User: The target is Exosporium protein C from Paenibacillus: MPYTTGAVYNPPTGSTHLDRIQISCLNDSIISPINLTLQIFHFRGASFTRVAVGETLFQLNPQQLVVQTYSVALADYYEVQINFYSAVDTIINIFALDAGGNILDRILQSELTNIDRLSIIST

The starting design is a 75-residue minibinder: MTLEEVEELFSAKLKEKLSDVSGIKVERVEQNGEPIYRVSFRNNDQGIDQIIFLPQYMVEKDDFELDDYFYLEKQ

Co-folded model of the target and the binder:
Amino acid sequence: MPYTTGAVYNPPTGSTHLDRIQISCLNDSIISPINLTLQIFHFRGASFTRVAVGETLFQLNPQQLVVQTYSVALADYYEVQINFYSAVDTIINIFALDAGGNILDRILQSELTNIDRLSIIST
Amino acid sequence: MTLEEVEELFSAKLKEKLSDVSGIKVERVEQNGEPIYRVSFRNNDQGIDQIIFLPQYMVEKDDFELDDYFYLEKQ
Repeated sequence: MPYTTGAVYNPPTGSTHLDRIQISCLNDSIISPINLTLQIFHFRGASFTRVAVGETLFQLNPQQLVVQTYSVALADYYEVQINFYSAVDTIINIFALDAGGNILDRILQSELTNIDRLSIIST
Repeated sequence: MTLEEVEELFSAKLKEKLSDVSGIKVERVEQNGEPIYRVSFRNNDQGIDQIIFLPQYMVEKDDFELDDYFYLEKQ
């Protein structure tokens, strides 16, 4: 079942400018592996069109944590889309960090929006 | 740059962070009319398949840094 953060604003100046996001993906199941797809997008410039910057496909073993870090420093907005290919207990946290590694924002799994399908990365 | 030169560049950049990476492939594609490199590889340190998309003009600058777009971390 796919989810999105939606477009998340990155303030262009000051102490609130975001450098990177850290996405933690935990499989809370004790018996079942899960398959995940992460897609990272930037929105830049006047058109604000969705630009894919990364995609990661992986399987999480039971009780496994995987952490992925993506730059957002050049983005005016960023978006994370996540798809679970099977119904399992996956726990997602997203931390937005400044250049010094300070956590400036956090997106909880309960704040993600359910969507019908992942965006198509047209290349 | 040729695709072979770009693959060598990304191989060097990925191996700075990862001890075990395979299947590095680079394609020239477009996204929203902009020429980009689509770089795919297997991150064997984490057991995951990854794809990154990078504007061609940024990759070909003298000061290109992979961490401006994508960070590689071990588990």

Reply: Every structure here is predicted, and every binding outcome is computed from those structures rather than measured.

User: The first step makes A12E, I51T, Y71F and L72G. Binder A12 and L72 have no steady target contact, and I51 pairs backbones with target E55. Binder Y71 hydrogen-bonds to target D19, lies against R20, T69, Y70 and S71, and pairs backbones with T69. How do these changes alter recognition of the target?

Reply: Predicted recognition improves, and this becomes the parent sequence. Binder T51 and F71 keep the backbone bonds, though F71 loses target D19 and Y70. Binder G72 grazes target V67 to T69, and E12 stays clear. Glycine may let the loop settle closer, but no single change can take the credit.

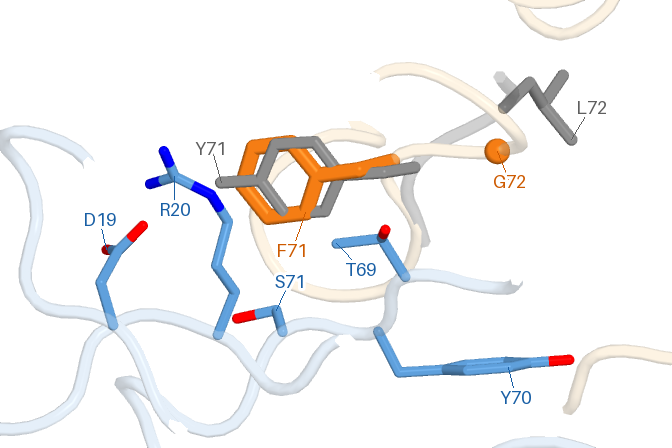
Y71F and L72G are shown with old side chains in gray, new in orange, and target D19, R20, T69, Y70 and S71 in blue. Only one of the repeated predictions is pictured each time, with dashes for its possible hydrogen bonds; the text counts only contacts that most of the models share.

User: Binder T51 pairs with target E55, and F71 rests on target R20, T69 and S71. What are T51I and F71E likely to do to binding?

Reply: They are predicted to diminish it, so the parent sequence stays. Binder I51 keeps its pairing, but E71 loses the backbone bond to target T69 and sits near D19. Repulsion between the two acids is a plausible cause.

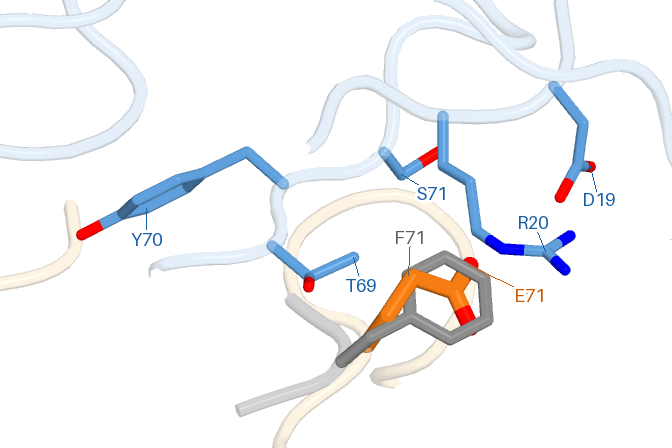
F71E is shown with target D19, R20, T69, Y70 and S71.

User: In the binder's third strand, I48 touches target T56 and F58, D49 pairs backbones with target L57, and Q50 hydrogen-bonds to target T56 and Q68. Would I48V, D49I and Q50N make the binder better?

Reply: Probably, yes, by the prediction, and all three carry forward. Binder V48 and I49 keep the same partners, while the shorter N50 adds a hydrogen bond to target Y70. That bond may help, as may removing the charge at 49.

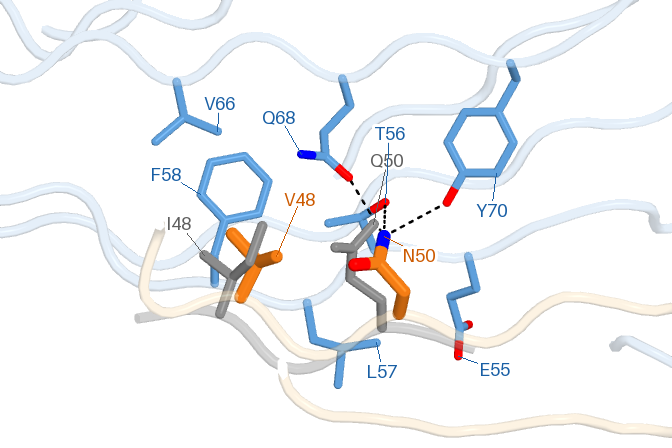
I48V and Q50N are shown with target T56, F58, Q68 and Y70.

User: Binder Q31 hydrogen-bonds to the backbone of target A52. Binder G47 grazes target F58, V48 touches target T56 and F58, and F70 lies against target Y70. How do Q31I, G47N, V48D and F70Y alter recognition?

Reply: Predicted recognition worsens sharply, and the changes are dropped. The binder cannot be placed reliably, so its new contacts are unknown. An acid beside target F58, or the loss of the binder's Q31 amide, could be responsible.

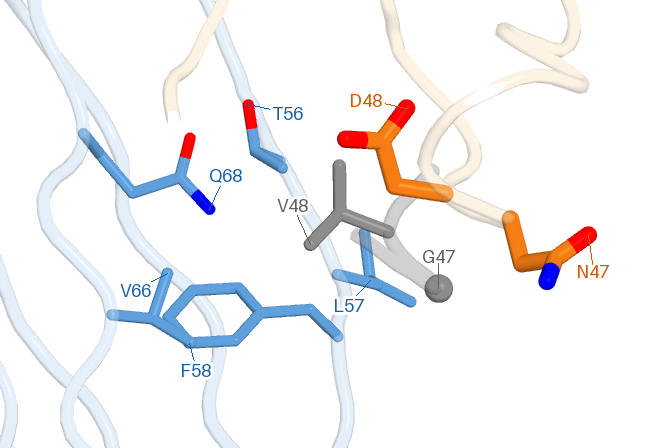
V48D and G47N are shown with target T56, L57, F58, V66 and Q68.

User: Binder E30 brushes target S122 and T123, and N32 brushes target T49 to V51. Binder F53 touches target A52, V53 and I121. What are E30R, N32E and F53L likely to do to binding?

Reply: They are expected to diminish it greatly, and none is kept. Binder R30 has no steady contact, E32 touches target T49, and L53 retains target A52 and V53 but misses I121. The altered charges or the smaller side chain could be to blame.

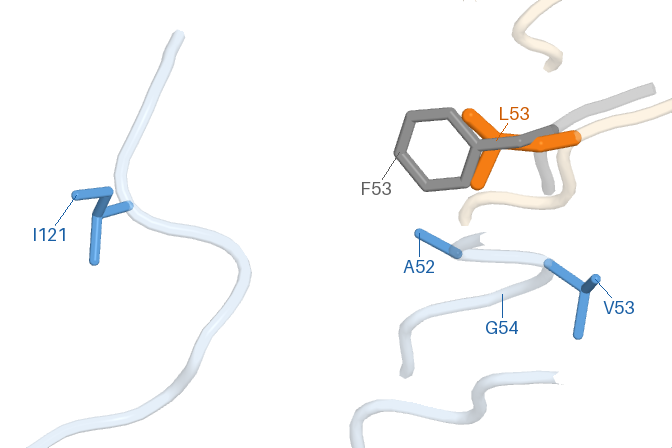
F53L is shown with target A52, V53, G54 and I121.

User: Would F53I alone, replacing that ring against target A52, V53 and I121, make the binder better?

Reply: Probably not; the prediction looks about unchanged, and the parent sequence keeps F53. Binder I53 still pairs backbones with target V53 but also misses I121. That contact therefore seems dispensable, which casts suspicion on E30R and N32E in the previous step, although leucine may fit differently.

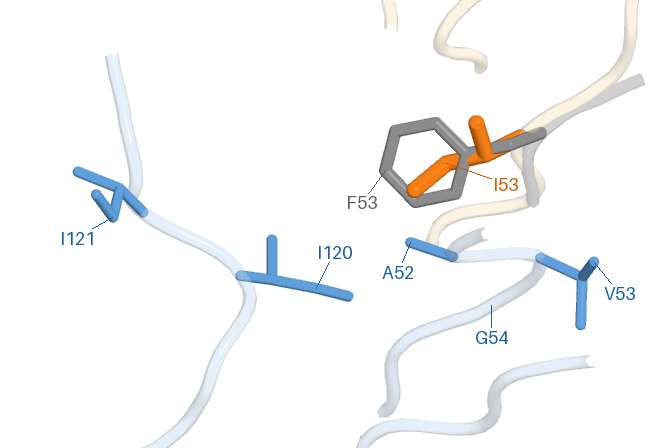
F53I is shown with target A52, V53, G54, I120 and I121.

User: Q75, at the binder's C-terminus, only skims target Q22 and T69. How does Q75D alter recognition?

Reply: Predicted recognition is essentially unchanged, so Q75 stays. D75 finds no steady partner, suggesting that this end contributes little.

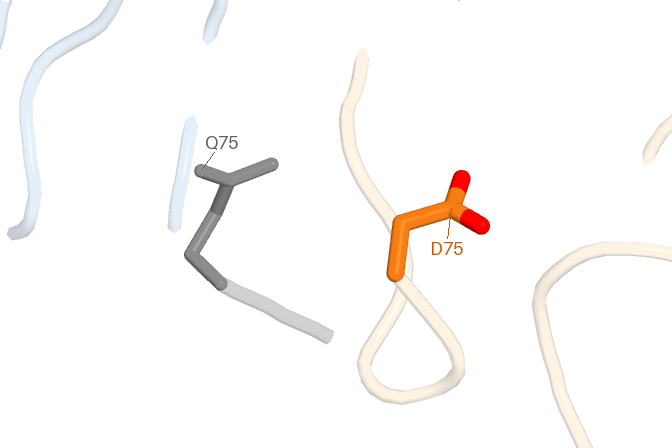
Q75D is shown with the old binder laid onto the new pose and no target residue near enough to draw.

User: Binder N50 hydrogen-bonds to target T56, Q68 and Y70. What's N50H likely to do to binding?

Reply: It is predicted to diminish it, so N50 stays. H50 bonds to target T56 and Q68 but not Y70, and binder Q46 and Y69 lose their bonds to the backbone of target V67 and S71, respectively. The bulkier ring may fit this polar site poorly and unsettle its surroundings.

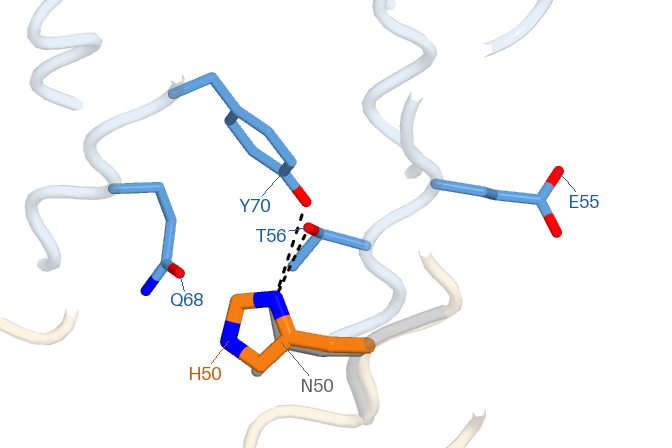
N50H is shown with target E55, T56, Q68 and Y70.

User: Q31, in the binder's first strand, rests on target A52 and hydrogen-bonds to its backbone. Would Q31N make the binder better?

Reply: Probably not; it looks far worse in the prediction and is dropped. N31 loses target A52 and merely brushes S122. Asparagine carries the same amide on a chain one carbon shorter, so reach appears to matter here.

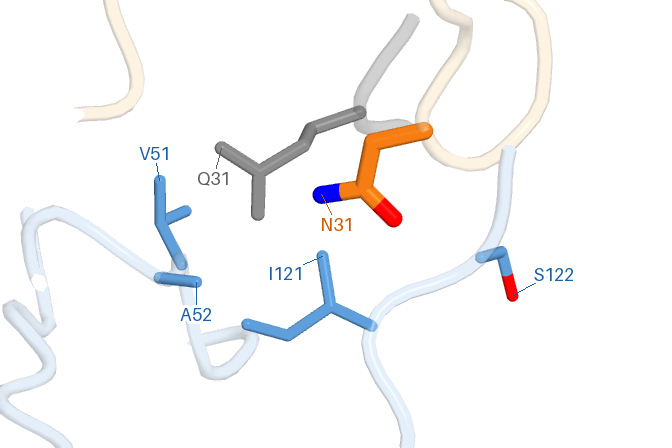
Q31N is shown with target V51, A52, I121 and S122.

User: Binder V48 touches target T56 and F58, while F71 rests on target R20, T69 and S71. How do the reversions V48I and F71Y alter recognition?

Reply: Modelled recognition worsens, and the parent sequence stands. Binder I48 touches target F58 and V66. Binder Y71 regains the hydrogen bond to target D19 but loses the backbone bond to T69. The larger side chains may disturb the backbone fit, though their effects cannot be separated.

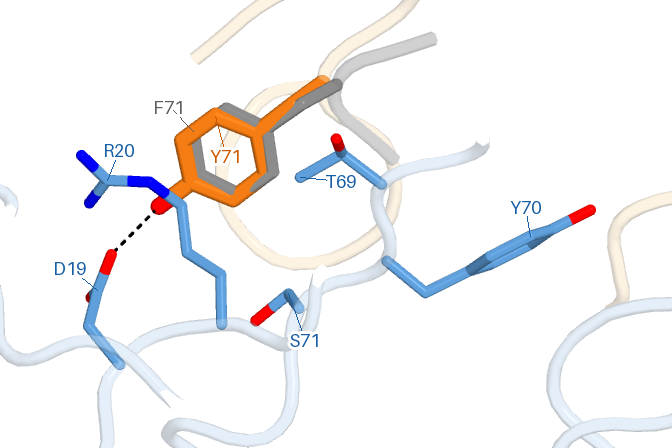
F71Y is shown with target D19, R20, T69, Y70 and S71.

User: Binder V29, in the first strand, sits against target T123. What's V29Y likely to do to binding?

Reply: Likely nothing, according to the prediction, so V29 remains. Y29 makes no lasting contact, which suggests that touching the target's last residue matters little.

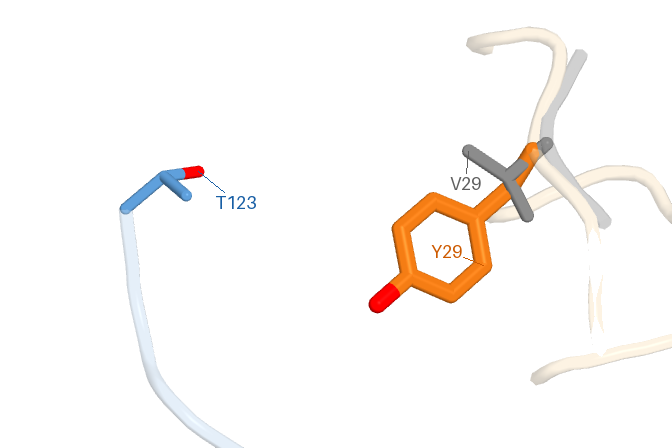
V29Y is shown with target T123.

User: Binder I52, in the third strand, has only glancing contact with target V53, G54 and Y70. Would I52L make the binder better?

Reply: Probably, yes; predicted binding improves, and L52 joins the parent sequence. It grazes the same residues, while binder Q31 gains contact with target V51. A subtle repacking is possible, but the contacts do not clearly explain the gain.

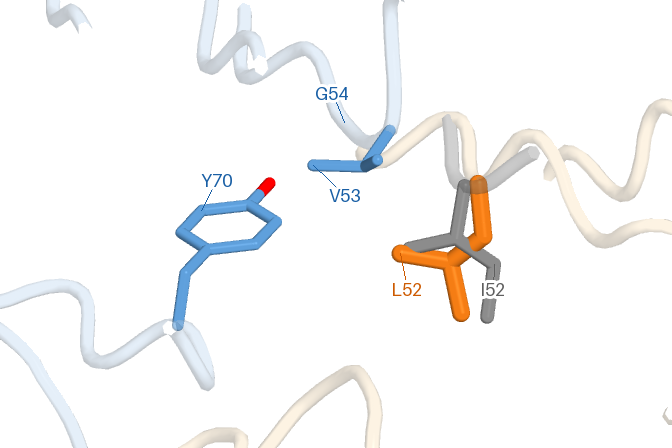
I52L is shown with target V53, G54 and Y70.

User: The binder's loop residue F70 lies against target Y70. How does F70T alter recognition?

Reply: Predicted recognition worsens, so F70 stays. Binder T70 takes over the backbone bond to target S71 from binder Y69 but does not rest on target Y70. Binder N50 also loses its bond to that tyrosine, and F71 leaves target R20. The aromatic contact probably helps position the loop.

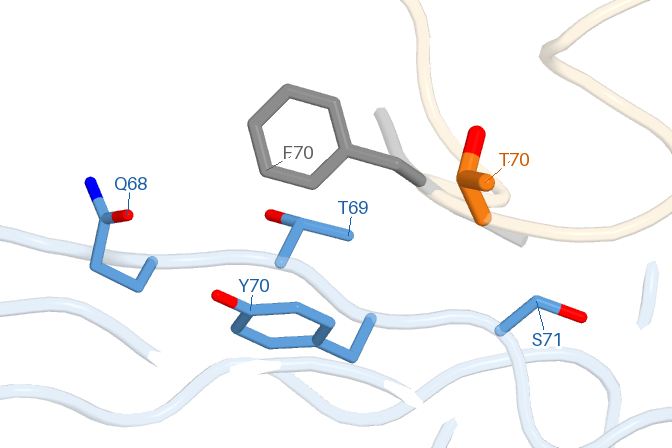
F70T is shown with target Q68, T69, Y70 and S71.

User: Binder I49 pairs backbones with target L57, and binder Y57, in the second helix, has no steady target contact. What are I49N and Y57D likely to do to binding?

Reply: They are predicted to enhance it, and both carry forward. N49 keeps the same pairing and D57 stays off the target, so the contacts leave this gain unexplained.

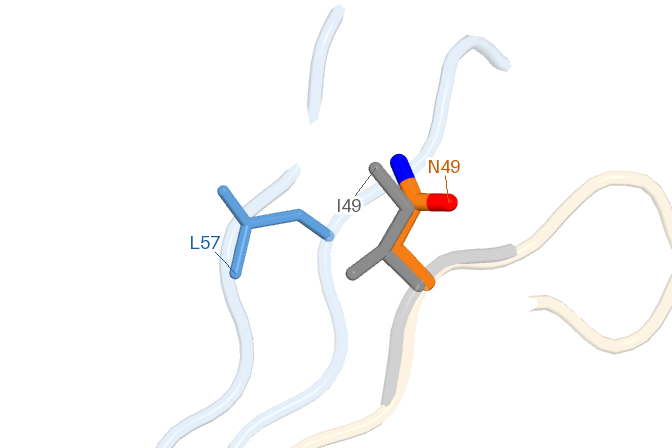
I49N is shown with target L57.

User: Binder N43 and P55 have no steady target contact, while N49 and G72 pair backbones with target L57 and T69, respectively. Would N43D, N49D, P55F and G72L make the binder better?

Reply: Probably not; the computed result is far worse, and none is kept. Binder D43 stays clear, D49 keeps its pairing, and F55 reaches target V51, but L72 loses the bond to target T69. Losing glycine's flexibility or restoring the acid at 49 may hurt, since each reverses part of an earlier favorable step, but neither is tested alone.

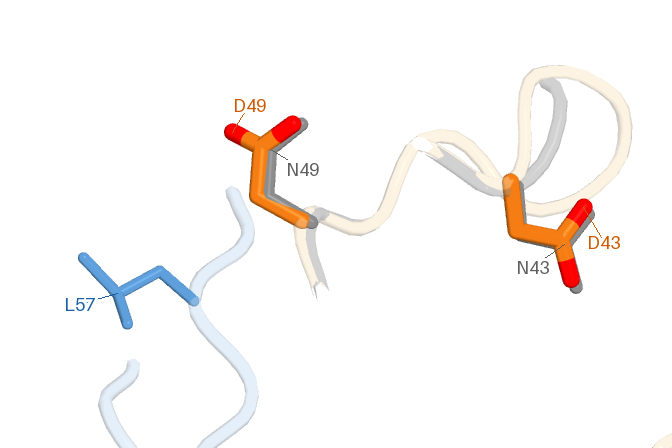
N49D and N43D are shown with target L57.

User: Binder F53 now touches target A52, V53, G54, I121 and T123, pairing backbones with V53. Binder F71 rests on target R20, T69 and S71, pairing with T69. How do F53P and F71M alter recognition?

Reply: Predicted recognition worsens greatly, so both are dropped. No reliable bound arrangement emerges. Proline lacks the backbone NH used in strand pairing and may break the link to target V53, though losing the ring at binder position 71 could contribute.

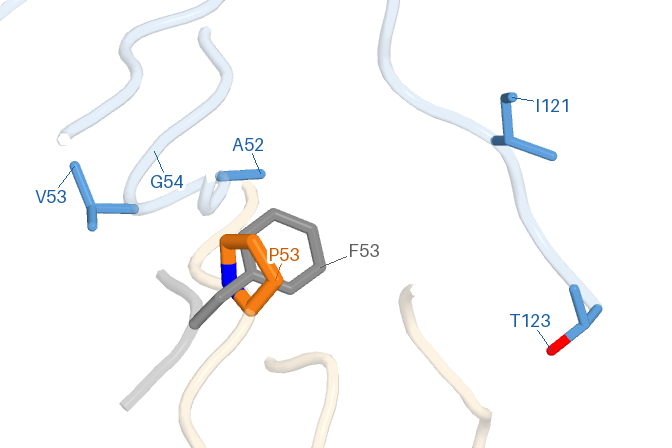
F53P is shown with target A52, V53, G54, I121 and T123.

User: Which design comes out best, and what does this target want from a binder?

Reply: The best is the current parent sequence: MTLEEVEELFSEKLKEKLSDVSGIKVERVEQNGEPIYRVSFRNNDQGVNNTLFLPQDMVEKDDFELDDYFFGEKQ

It carries A12E, I48V, D49N, Q50N, I51T, I52L, Y57D, Y71F and L72G. It is predicted to bind far better than the start, with a confidently modelled interface.

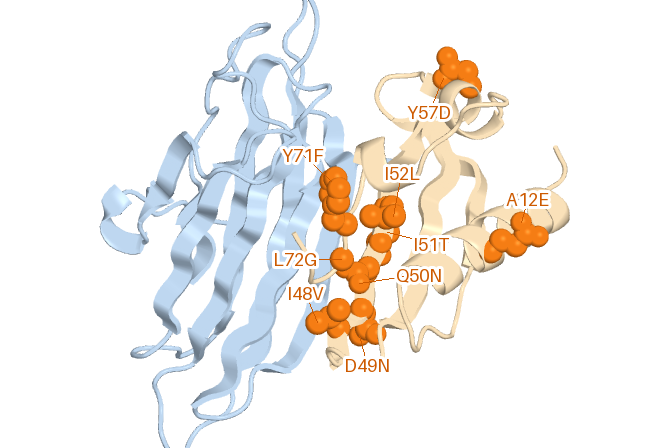
The final complex is shown with the target in pale blue, the binder in pale orange, and side chains that differ from the start as orange spheres.

The predictions favor a binder that pairs backbones with the target along two stretches. Binder positions 49, 51 and 53 meet target L57, E55 and V53, while binder positions 69, 71 and 72 meet target S71 and T69.

Around that frame, they favor amides of a suitable length: glutamine at binder position 31 to reach target A52, and asparagine at 50 among target T56, Q68 and Y70. They also favor leucine at 52 and phenylalanine at 70, while 53 accepts phenylalanine or isoleucine. Binder V48, N49, F71 and G72 belong to the favored pattern too, though their support comes only from combined changes.

The predictions disfavor shortening the side chain at 31, histidine at 50 and removing the ring at 70. With less certainty, they argue against acids near target D19 or F58, leucine at binder position 72, and proline in the pairing strand.